Side-chain changes in a minibinder against a Nitrospinota pentapeptide repeat protein

The binder covered a patch of loops at the C-terminal end of the target sequence, which came from a pentapeptide repeat-containing protein of a Nitrospinota bacterium. This surface mixed hydrophobic side chains with acidic ones and exposed backbone, and the helical, 94-residue binder met it with its second and third helices. All structures and outcomes described here came from computational prediction, and none was measured in the laboratory.

Target sequence: MNMTREKLEQLIEEAAQKGEPLSLEGEDLSWADLSGCDLTDANLRGASLVRANLSGADLSGADLREADFRNADLEGAVLRDALLSDADVAGASFREADLVGADMEGVNFDEAIVEDAQFL

Starting binder sequence: NEEEEELFEELEELIEELKEFGDERIRKIVAPLKFILKQAEKGYMSVEKAIEQIKEAKDNFLENEDGDGDEDDEETFEEILDKILEILAKLEKQ

Computed backbone of the complex, before any changes:
């Protein structure tokens, strides 16, 4: 079942109120609208984000290891210090994204749009 | 061109020196640095943009140093980045 924007916002608020990182590990977030969301320090390990809209989202410090970002929109997203090891980014757009400090081991950005992205 | 190929080969050698550092802050820039230099070599990123990002990395490292860091490693790291920037400046003029 795809995550609705309303449910996502509820989960984000609940995690913030508890002072705990949001966990969406392994969730099917394909096609989800996560644009502009505060996903700092969230656990998205192994999540499916195929064709998800993450434009402008704050993914700073997020655990995105092994996540599937194929064809996702991360334009302008902030991924500072995120863990991206072994993520699949084929077809994804990181245009103007901020990836400073991100762990990029095992990621093939050659198949992604990286125009104006900041890696250092 | 043969001169440009030699300059990019020299850049790769400098990147390999960074892998020998024990400081995790230094080692974790190796992969993104290698990526942006490869993009510049392929023409997907301008040399000017590569220079800008490497200068930013150098500035951020200096701002975040604790006062008790290993000064020899930090000096050697800065020297390696300066050599990389010098080589990129040669490429930019071509």
């Amino acid at each position: 079942m795809n995550m609705t924007r309303e449910k996502l916002e509820q989960l984000i608020e609940e995690a913030a109120q508890k002072g705990e990182p949001l966990s969406l590990e392994g969730e099917d977030l394909s096609w989800a609208d996560l644009s502009g969301c505060d996903l700092t320090d969230a656990n998205l390990r192994g999540a499916s984000l195929v064709r998800a809209n993450l434009s402008g989202a704050d993914l700073s410090g997020a655990d995105l290891r092994e996540a599937d970002f194929r064809n996702a929109d991360l334009e302008g997203a902030v991924l500072r210090d995120a863990l991206l090891s072994d993520a699949d980014v084929a077809g994804a757009s990181f245009r103007e994204a901020d990836l400073v400090g991100a762990d990029m081991e095992g990621v093939n950005f050659d198949e992604a749009i990286v125009e104006d992205a900041q890696f250092l | 061109n043969e001169e440009e190929e030699e300059l990019f080969e020299e850049l790769e050698e400098l990147i390999e020196e960074l892998k020998e550092f024990g400081d995790e802050r230094i080692r974790k820039i190796v992969a993104p640095l290698k990526f942006i230099l490869k993009q510049a070599e392929k023409g997907y990123m301008s040399v000017e943009k590569a220079i800008e990002q490497i200068k930013e990395a150098k500035d951020n490292f200096l701002e975040n140093e604790d006062g008790d860091g290993d000064e020899d490693d930090e000096e050697t790291f800065e020297e390696i980045l300066d050599k990389i920037l010098e080589i990129l400046a040669k490429l930019e003029k071509q």

Each trial altered the incumbent, meaning the best design up to that point, and was compared with it. Every change was made in the binder.

Trial 1 changed Tyr44 to Lys, at a loop position without steady target contact. The change was predicted to be advantageous and was carried forward. The lysine made no steady contact either, so the contacts did not explain the gain.

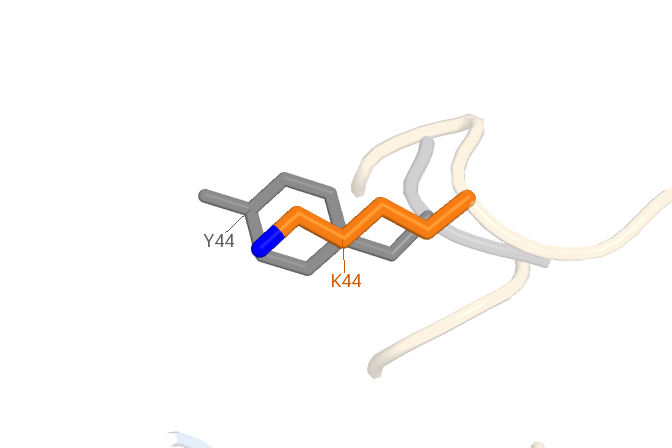
Tyr44 to Lys, with no target residue near enough to draw; close-ups show the old side chain in gray, the new one in orange and target residues in blue. Dashes in these pictures mark polar contacts in a single prediction; the text goes by what most predictions agree on, which may be fewer bonds.

Trial 2 combined Pro32 to Ile, Ser46 to Pro, Gln53 to Met and Ala57 to Ile. Pro32, in helix 2, had rested against target Met104, Phe119 and Leu120, while loop residue Ser46 had no steady partner. In helix 3, Gln53 had hydrogen-bonded to the target backbone at Ala117, Phe119 and Leu120 and lain against Gln118, and Ala57 had touched Leu120. The set was predicted to be damaging and was dropped. The binder shifted, leaving the new residues at 32, 53 and 57 touching only target Leu120, and binder Leu33 and Ile36 lost their packing. Crowding around that leucine was a possible cause.

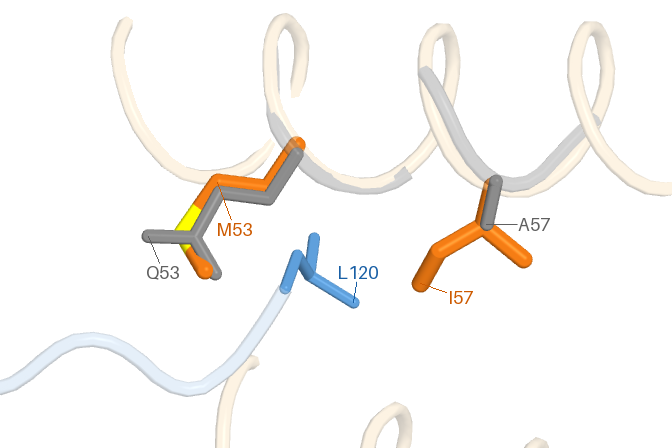
Gln53 to Met and Ala57 to Ile beside target Leu120, with the old binder laid onto the new pose.

Trial 3 changed Ile54 to Met in helix 3, where the isoleucine had only grazed target Leu120. The prediction marked this as damaging, and Ile54 stayed. Methionine made the same marginal contact, so the cost may have arisen in the binder's own packing.

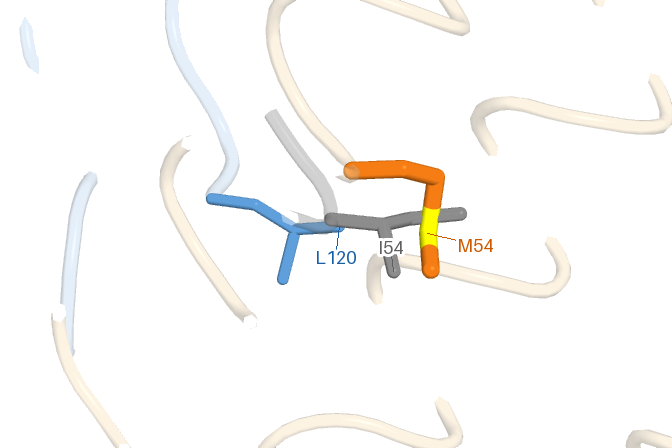
Ile54 to Met near target Leu120.

Trial 4 brought together Ile29 to Phe, Phe35 to Met, Lys49 to Arg and Gln53 to Met. On the target, Ile29 had touched Leu120, Phe35 had covered Phe109, Val114 and Phe119, Lys49 had formed a salt bridge with Asp116, and Gln53 had bonded to the backbone. These changes were predicted to be tolerated, and the incumbent remained. Phe29 still met target Leu120, Met35 kept Phe109 and Phe119, and Met53 lay against Gln118 and Phe119. Arg49 hydrogen-bonded to target Gln118 and the Ala117 backbone, perhaps making up for the bonds lost with Gln53.

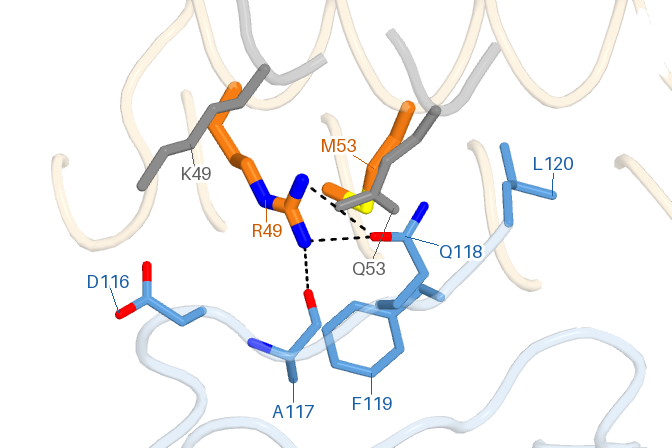
Gln53 to Met and Lys49 to Arg along target residues Asp116 to Leu120.

Trial 5 comprised Ile29 to Gln, Phe35 to Tyr, Lys42 to Arg and Gln53 to Glu. Lys42 had formed a salt bridge with target Asp110, and the other residues held the contacts they had before trial 4. The combination was predicted to be severely damaging and was discarded. No reliable binding arrangement emerged. Added polarity at hydrophobic contacts may have contributed, as may glutamate's inability to donate hydrogen bonds to backbone carbonyls.

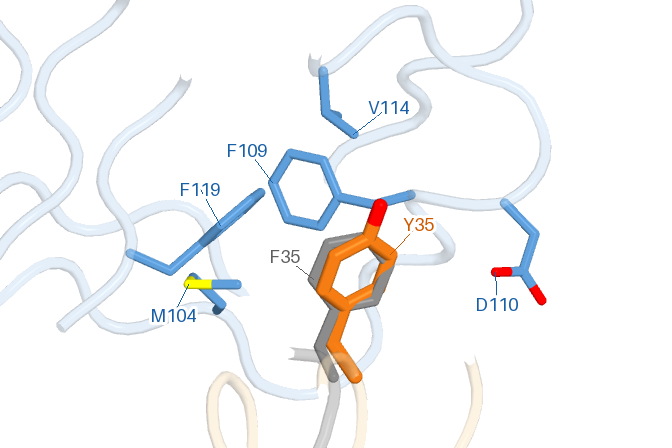
Phe35 to Tyr among target Met104, Phe109, Asp110, Val114 and Phe119.

Trial 6 changed Phe35 to Val, replacing the helix 2 ring that lay against target Phe109, Val114 and Phe119. Predicted to be advantageous, this variant became the incumbent. Valine retained both phenylalanine contacts, while binder Gln39 reached target Val114 and binder Lys38 formed a salt bridge with target Asp110. The smaller side chain probably let neighboring residues settle against the surface.

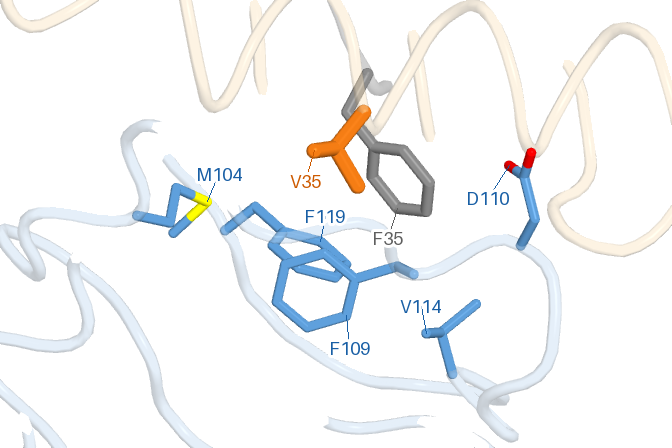
Phe35 to Val among target Met104, Phe109, Asp110, Val114 and Phe119.

Trial 7 changed Asn60 to His, at a helix 3 position with no steady target partner. It was predicted to be tolerated but was not adopted. Histidine likewise formed no lasting contact.

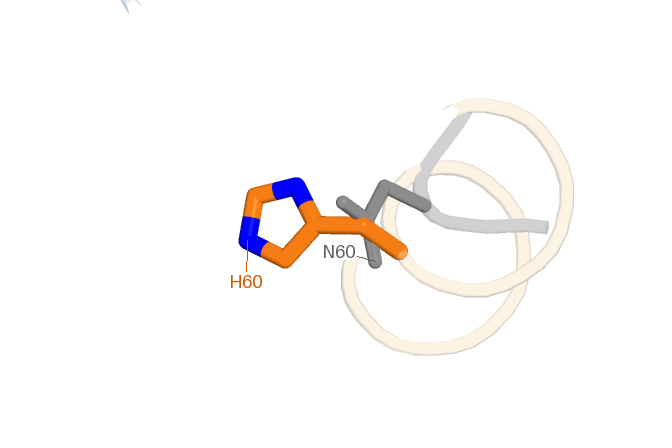
Asn60 to His, with no target residue near enough to draw.

Trial 8 changed Ala31 to Leu in helix 2, where alanine had brushed target Met104. The predicted effect was neutral, and Ala31 stayed. Leucine packed against target Met104 and Glu105, and binder Gln39 gained a hydrogen bond to target Asp110. Extra contact at this edge of the site apparently added little.

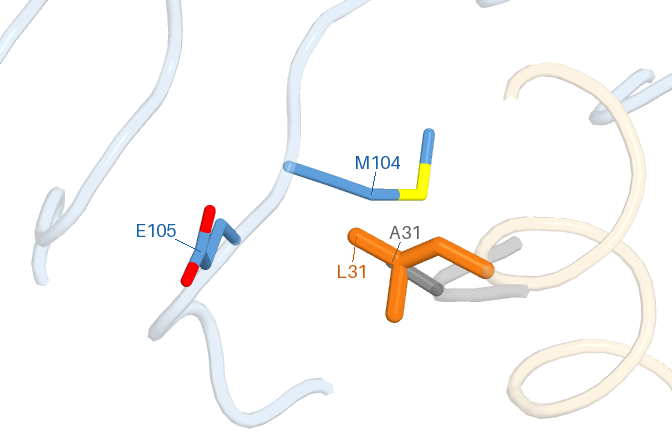
Ala31 to Leu beside target Met104 and Glu105.

Trial 9 changed Lys49 to Val, replacing the helix 3 salt-bridge partner of target Asp116. The substitution was predicted to be tolerated, leaving the incumbent in place. Valine had no steady target contact, which suggested that the bridge contributed little, as is common for solvent-exposed ion pairs.

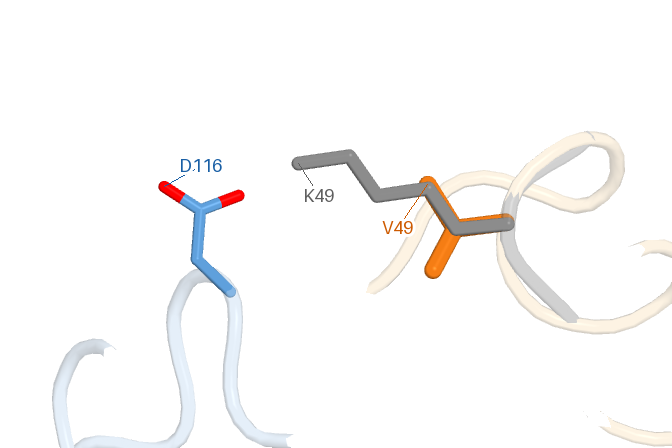
Lys49 to Val near target Asp116.

Trial 10 combined Ala31 to Ser, Val35 to Ile, Gln53 to Met and Ala57 to Ile. On the target, Ala31 had skimmed Met104, Val35 had met Phe109 and Phe119, Gln53 had bonded to the backbone, and Ala57 had touched Leu120. Together the changes were predicted to be damaging, and none was kept. The binder moved: Ile35 also reached target Val114 and Met53 lay against Glu115, Asp116 and Phe119, but binder Pro32 and Ile36 both lost target Leu120. Ile57 still touched that leucine and may have displaced it from them.

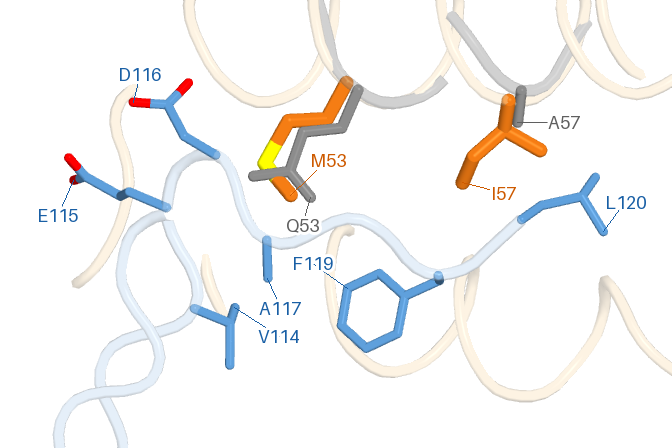
Gln53 to Met and Ala57 to Ile near target Val114 to Ala117, Phe119 and Leu120, with the old binder laid onto the new pose.

Trial 11 comprised Asn1 to Ser, Leu37 to Val, Lys42 to Arg and Asp66 to Ala. Only Lys42, in helix 2, had steadily engaged the target, through its salt bridge with Asp110. The set was predicted to be advantageous and was carried forward whole. Arg42 lay against target Asp110 and hydrogen-bonded to its backbone, while the other new residues made no steady contact. Arginine's broad guanidinium group may have suited that loop, although its contribution was not isolated.

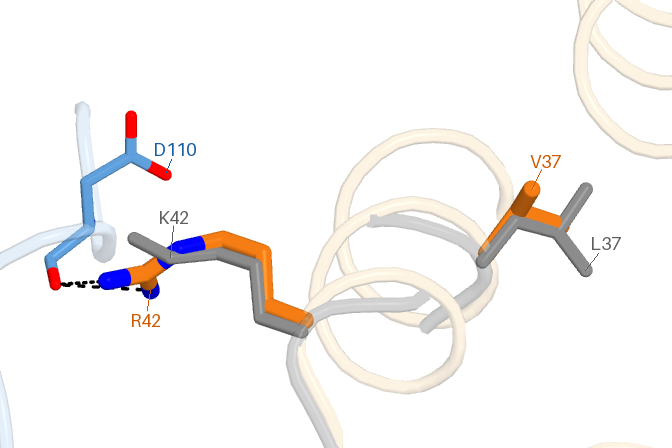
Lys42 to Arg and Leu37 to Val, with target Asp110.

Trial 12 repeated Asn60 to His on the new incumbent, in which the asparagine still lacked a target partner. Again the change was predicted to be tolerated and was not retained. Histidine remained without steady contact.

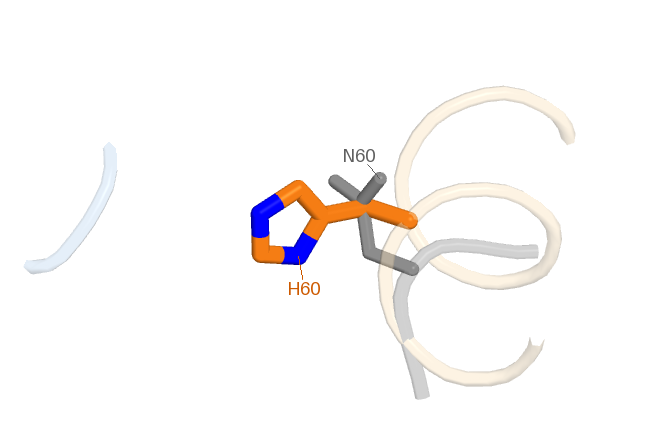
Asn60 to His, with no target residue close enough to appear.

Trial 13 joined Glu16 to Lys, Ala31 to Asn, Lys38 to His and Asn60 to His. Glu16, in helix 1, and Asn60 had no steady contacts, Ala31 by now packed against target Met104, and Lys38 formed a salt bridge with target Asp110. The prediction found the group advantageous, and it became the incumbent. His38 hydrogen-bonded to target Asp110, Asn31 only grazed Met104 and Glu105, and Lys16 and His60 made no steady contact. Lys16 may have eased repulsion between two acidic proteins, but no individual change could be credited.

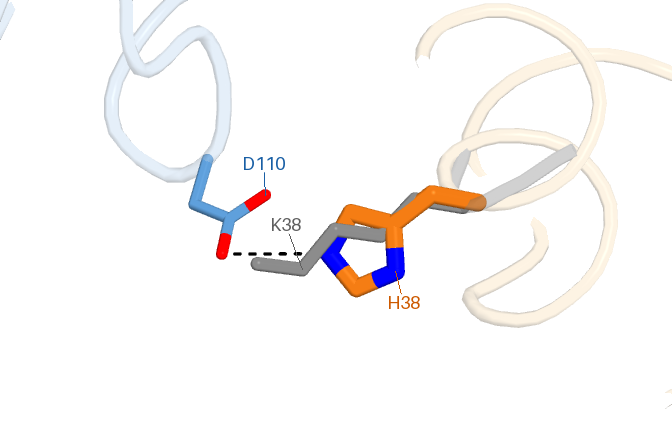
Lys38 to His beside target Asp110.

Trial 14 comprised Val35 to Ile, Ile36 to Ser, His38 to Gln and Lys44 to Val. On the target, Val35 had touched Phe109 and Phe119, Ile36 had packed against Phe119 and Leu120, His38 had bonded to Asp110, and Lys44 had brushed Val114. The result was predicted to be severely damaging, and the incumbent stood. The binder could not be placed with confidence. A small polar serine in place of Ile36 was a plausible cause, since it would leave hydrophobic target surface uncovered.

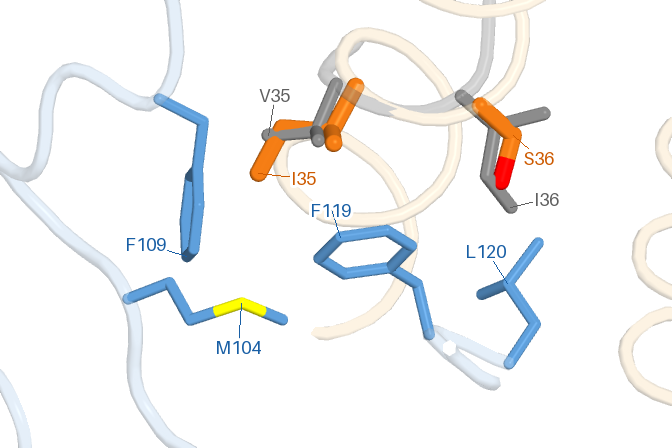
Val35 to Ile and Ile36 to Ser facing target Met104, Phe109, Phe119 and Leu120.

Trial 15 combined Pro32 to Ile, Val35 to Ile, Gln53 to Lys and Asp72 to Glu. Pro32 had touched target Met104, Phe119 and Leu120, Val35 the two phenylalanines, and Gln53 the backbone; Asp72, in helix 4, had no steady contact. Heavy damage was predicted, and the set was rejected. The binder shifted, Ile32 lacked the target Met104 contact, Lys53 merely skimmed target Ala117, and binder Ile29 and Ile36 lost their packing. Added bulk in helix 2 and loss of the backbone bonds may both have mattered.

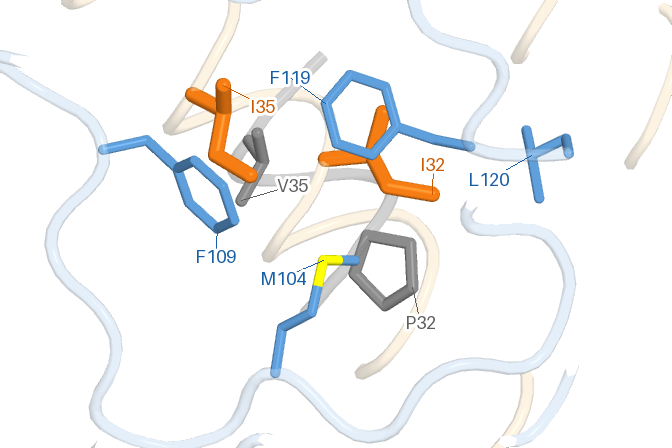
Pro32 to Ile and Val35 to Ile facing target Met104, Phe109, Phe119 and Leu120.

Trial 16 changed Ala57 to Ile, at the helix 3 position touching target Leu120. Even alone, this was predicted to be severely damaging, and alanine was kept. Isoleucine touched the same leucine, so the contacts alone did not explain the loss. A space too tight for a branched side chain would fit this result and those of trials 2 and 10.

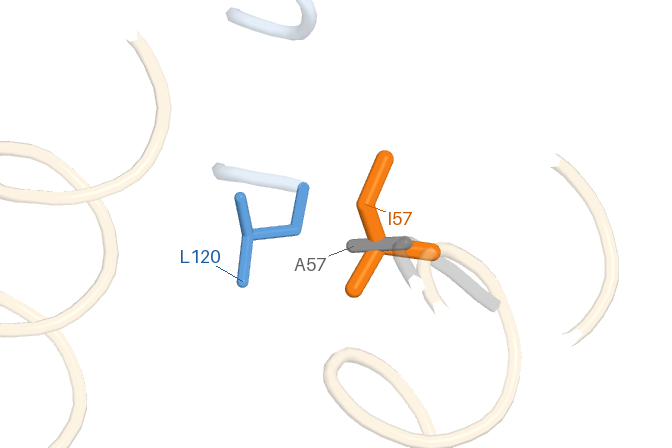
Ala57 to Ile against target Leu120.

Trial 17 changed Glu2 to Leu in helix 1, at a position without steady target contact. The change was predicted to be tolerated and was not carried forward. Leucine also stayed clear of the interface.

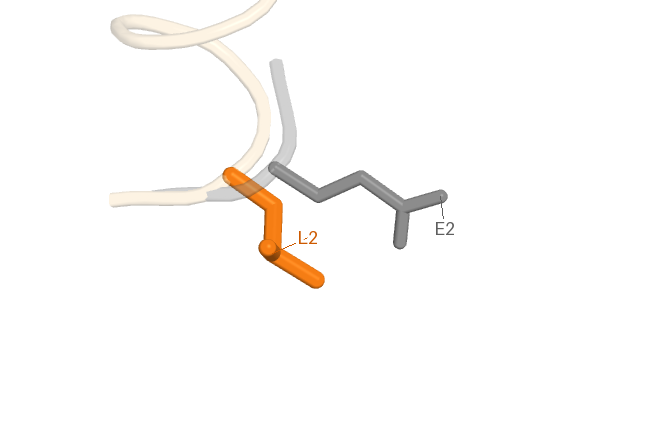
Glu2 to Leu, with no target residue near enough to draw.

Trial 18 comprised Pro32 to Val, His38 to Arg, Met45 to Val and Lys49 to His. On the target, Pro32 had contacted Met104, Phe119 and Leu120, His38 had bonded to Asp110, loop residue Met45 had rested on Phe119, and Lys49 had grazed Asp116. This combination was predicted to be highly damaging and was dropped. No dependable complex was obtained. Altering two of the residues that covered target Phe119 may have been responsible.

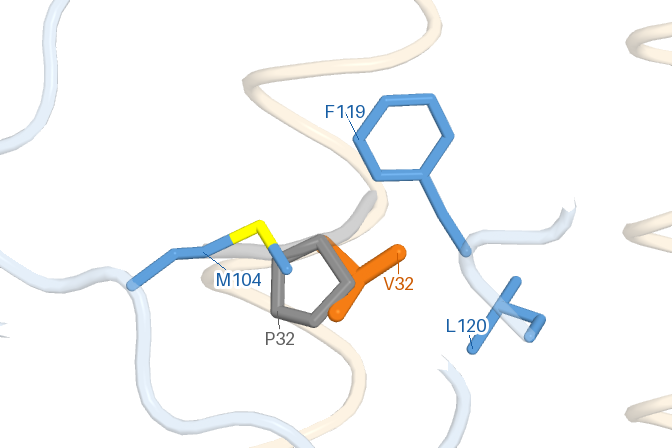
Pro32 to Val near target Met104, Phe119 and Leu120.

The best design overall was that of trial 13, which also carried the changes from trials 1, 6 and 11. It was predicted to be far better than the start, with a confidently modelled interface.

Final binder sequence: SEEEEELFEELEELIKELKEFGDERIRKIVNPLKVIVHQAERGKMSVEKAIEQIKEAKDHFLENEAGDGDEDDEETFEEILDKILEILAKLEKQ

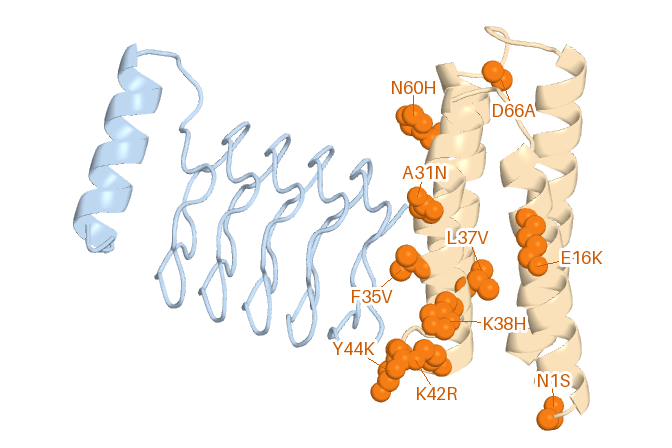
The final complex, with the target in pale blue, the binder in pale orange and side chains that differ from the start as orange spheres.

The predictions favored a close hydrophobic fit around target Phe109, Phe119 and Leu120, supplied by binder Ile29, Pro32, Val35, Ile36, Met45 and Ala57. Single changes gave the clearest guidance: valine was preferred to phenylalanine at 35, alanine strongly to isoleucine at 57, and isoleucine to methionine at the neighboring position 54. Replacing Pro32, or making 29 or 36 polar, always accompanied predicted damage, although only in combinations.

Around this patch, the favored design placed hydrogen-bonding side chains, with binder His38, Gln39 and Arg42 at target Asp110, and binder Gln53 along the backbone of target Ala117, Phe119 and Leu120. Losing Gln53 was tolerated only in a variant where Arg49 also bonded to that segment. The salt bridge to target Asp116 and extra packing at Met104 and Glu105 appeared dispensable. The predictions thus favored compact nonpolar side chains at the center and hydrogen-bond donors at the rim, and argued against added bulk at position 57 beside target Leu120.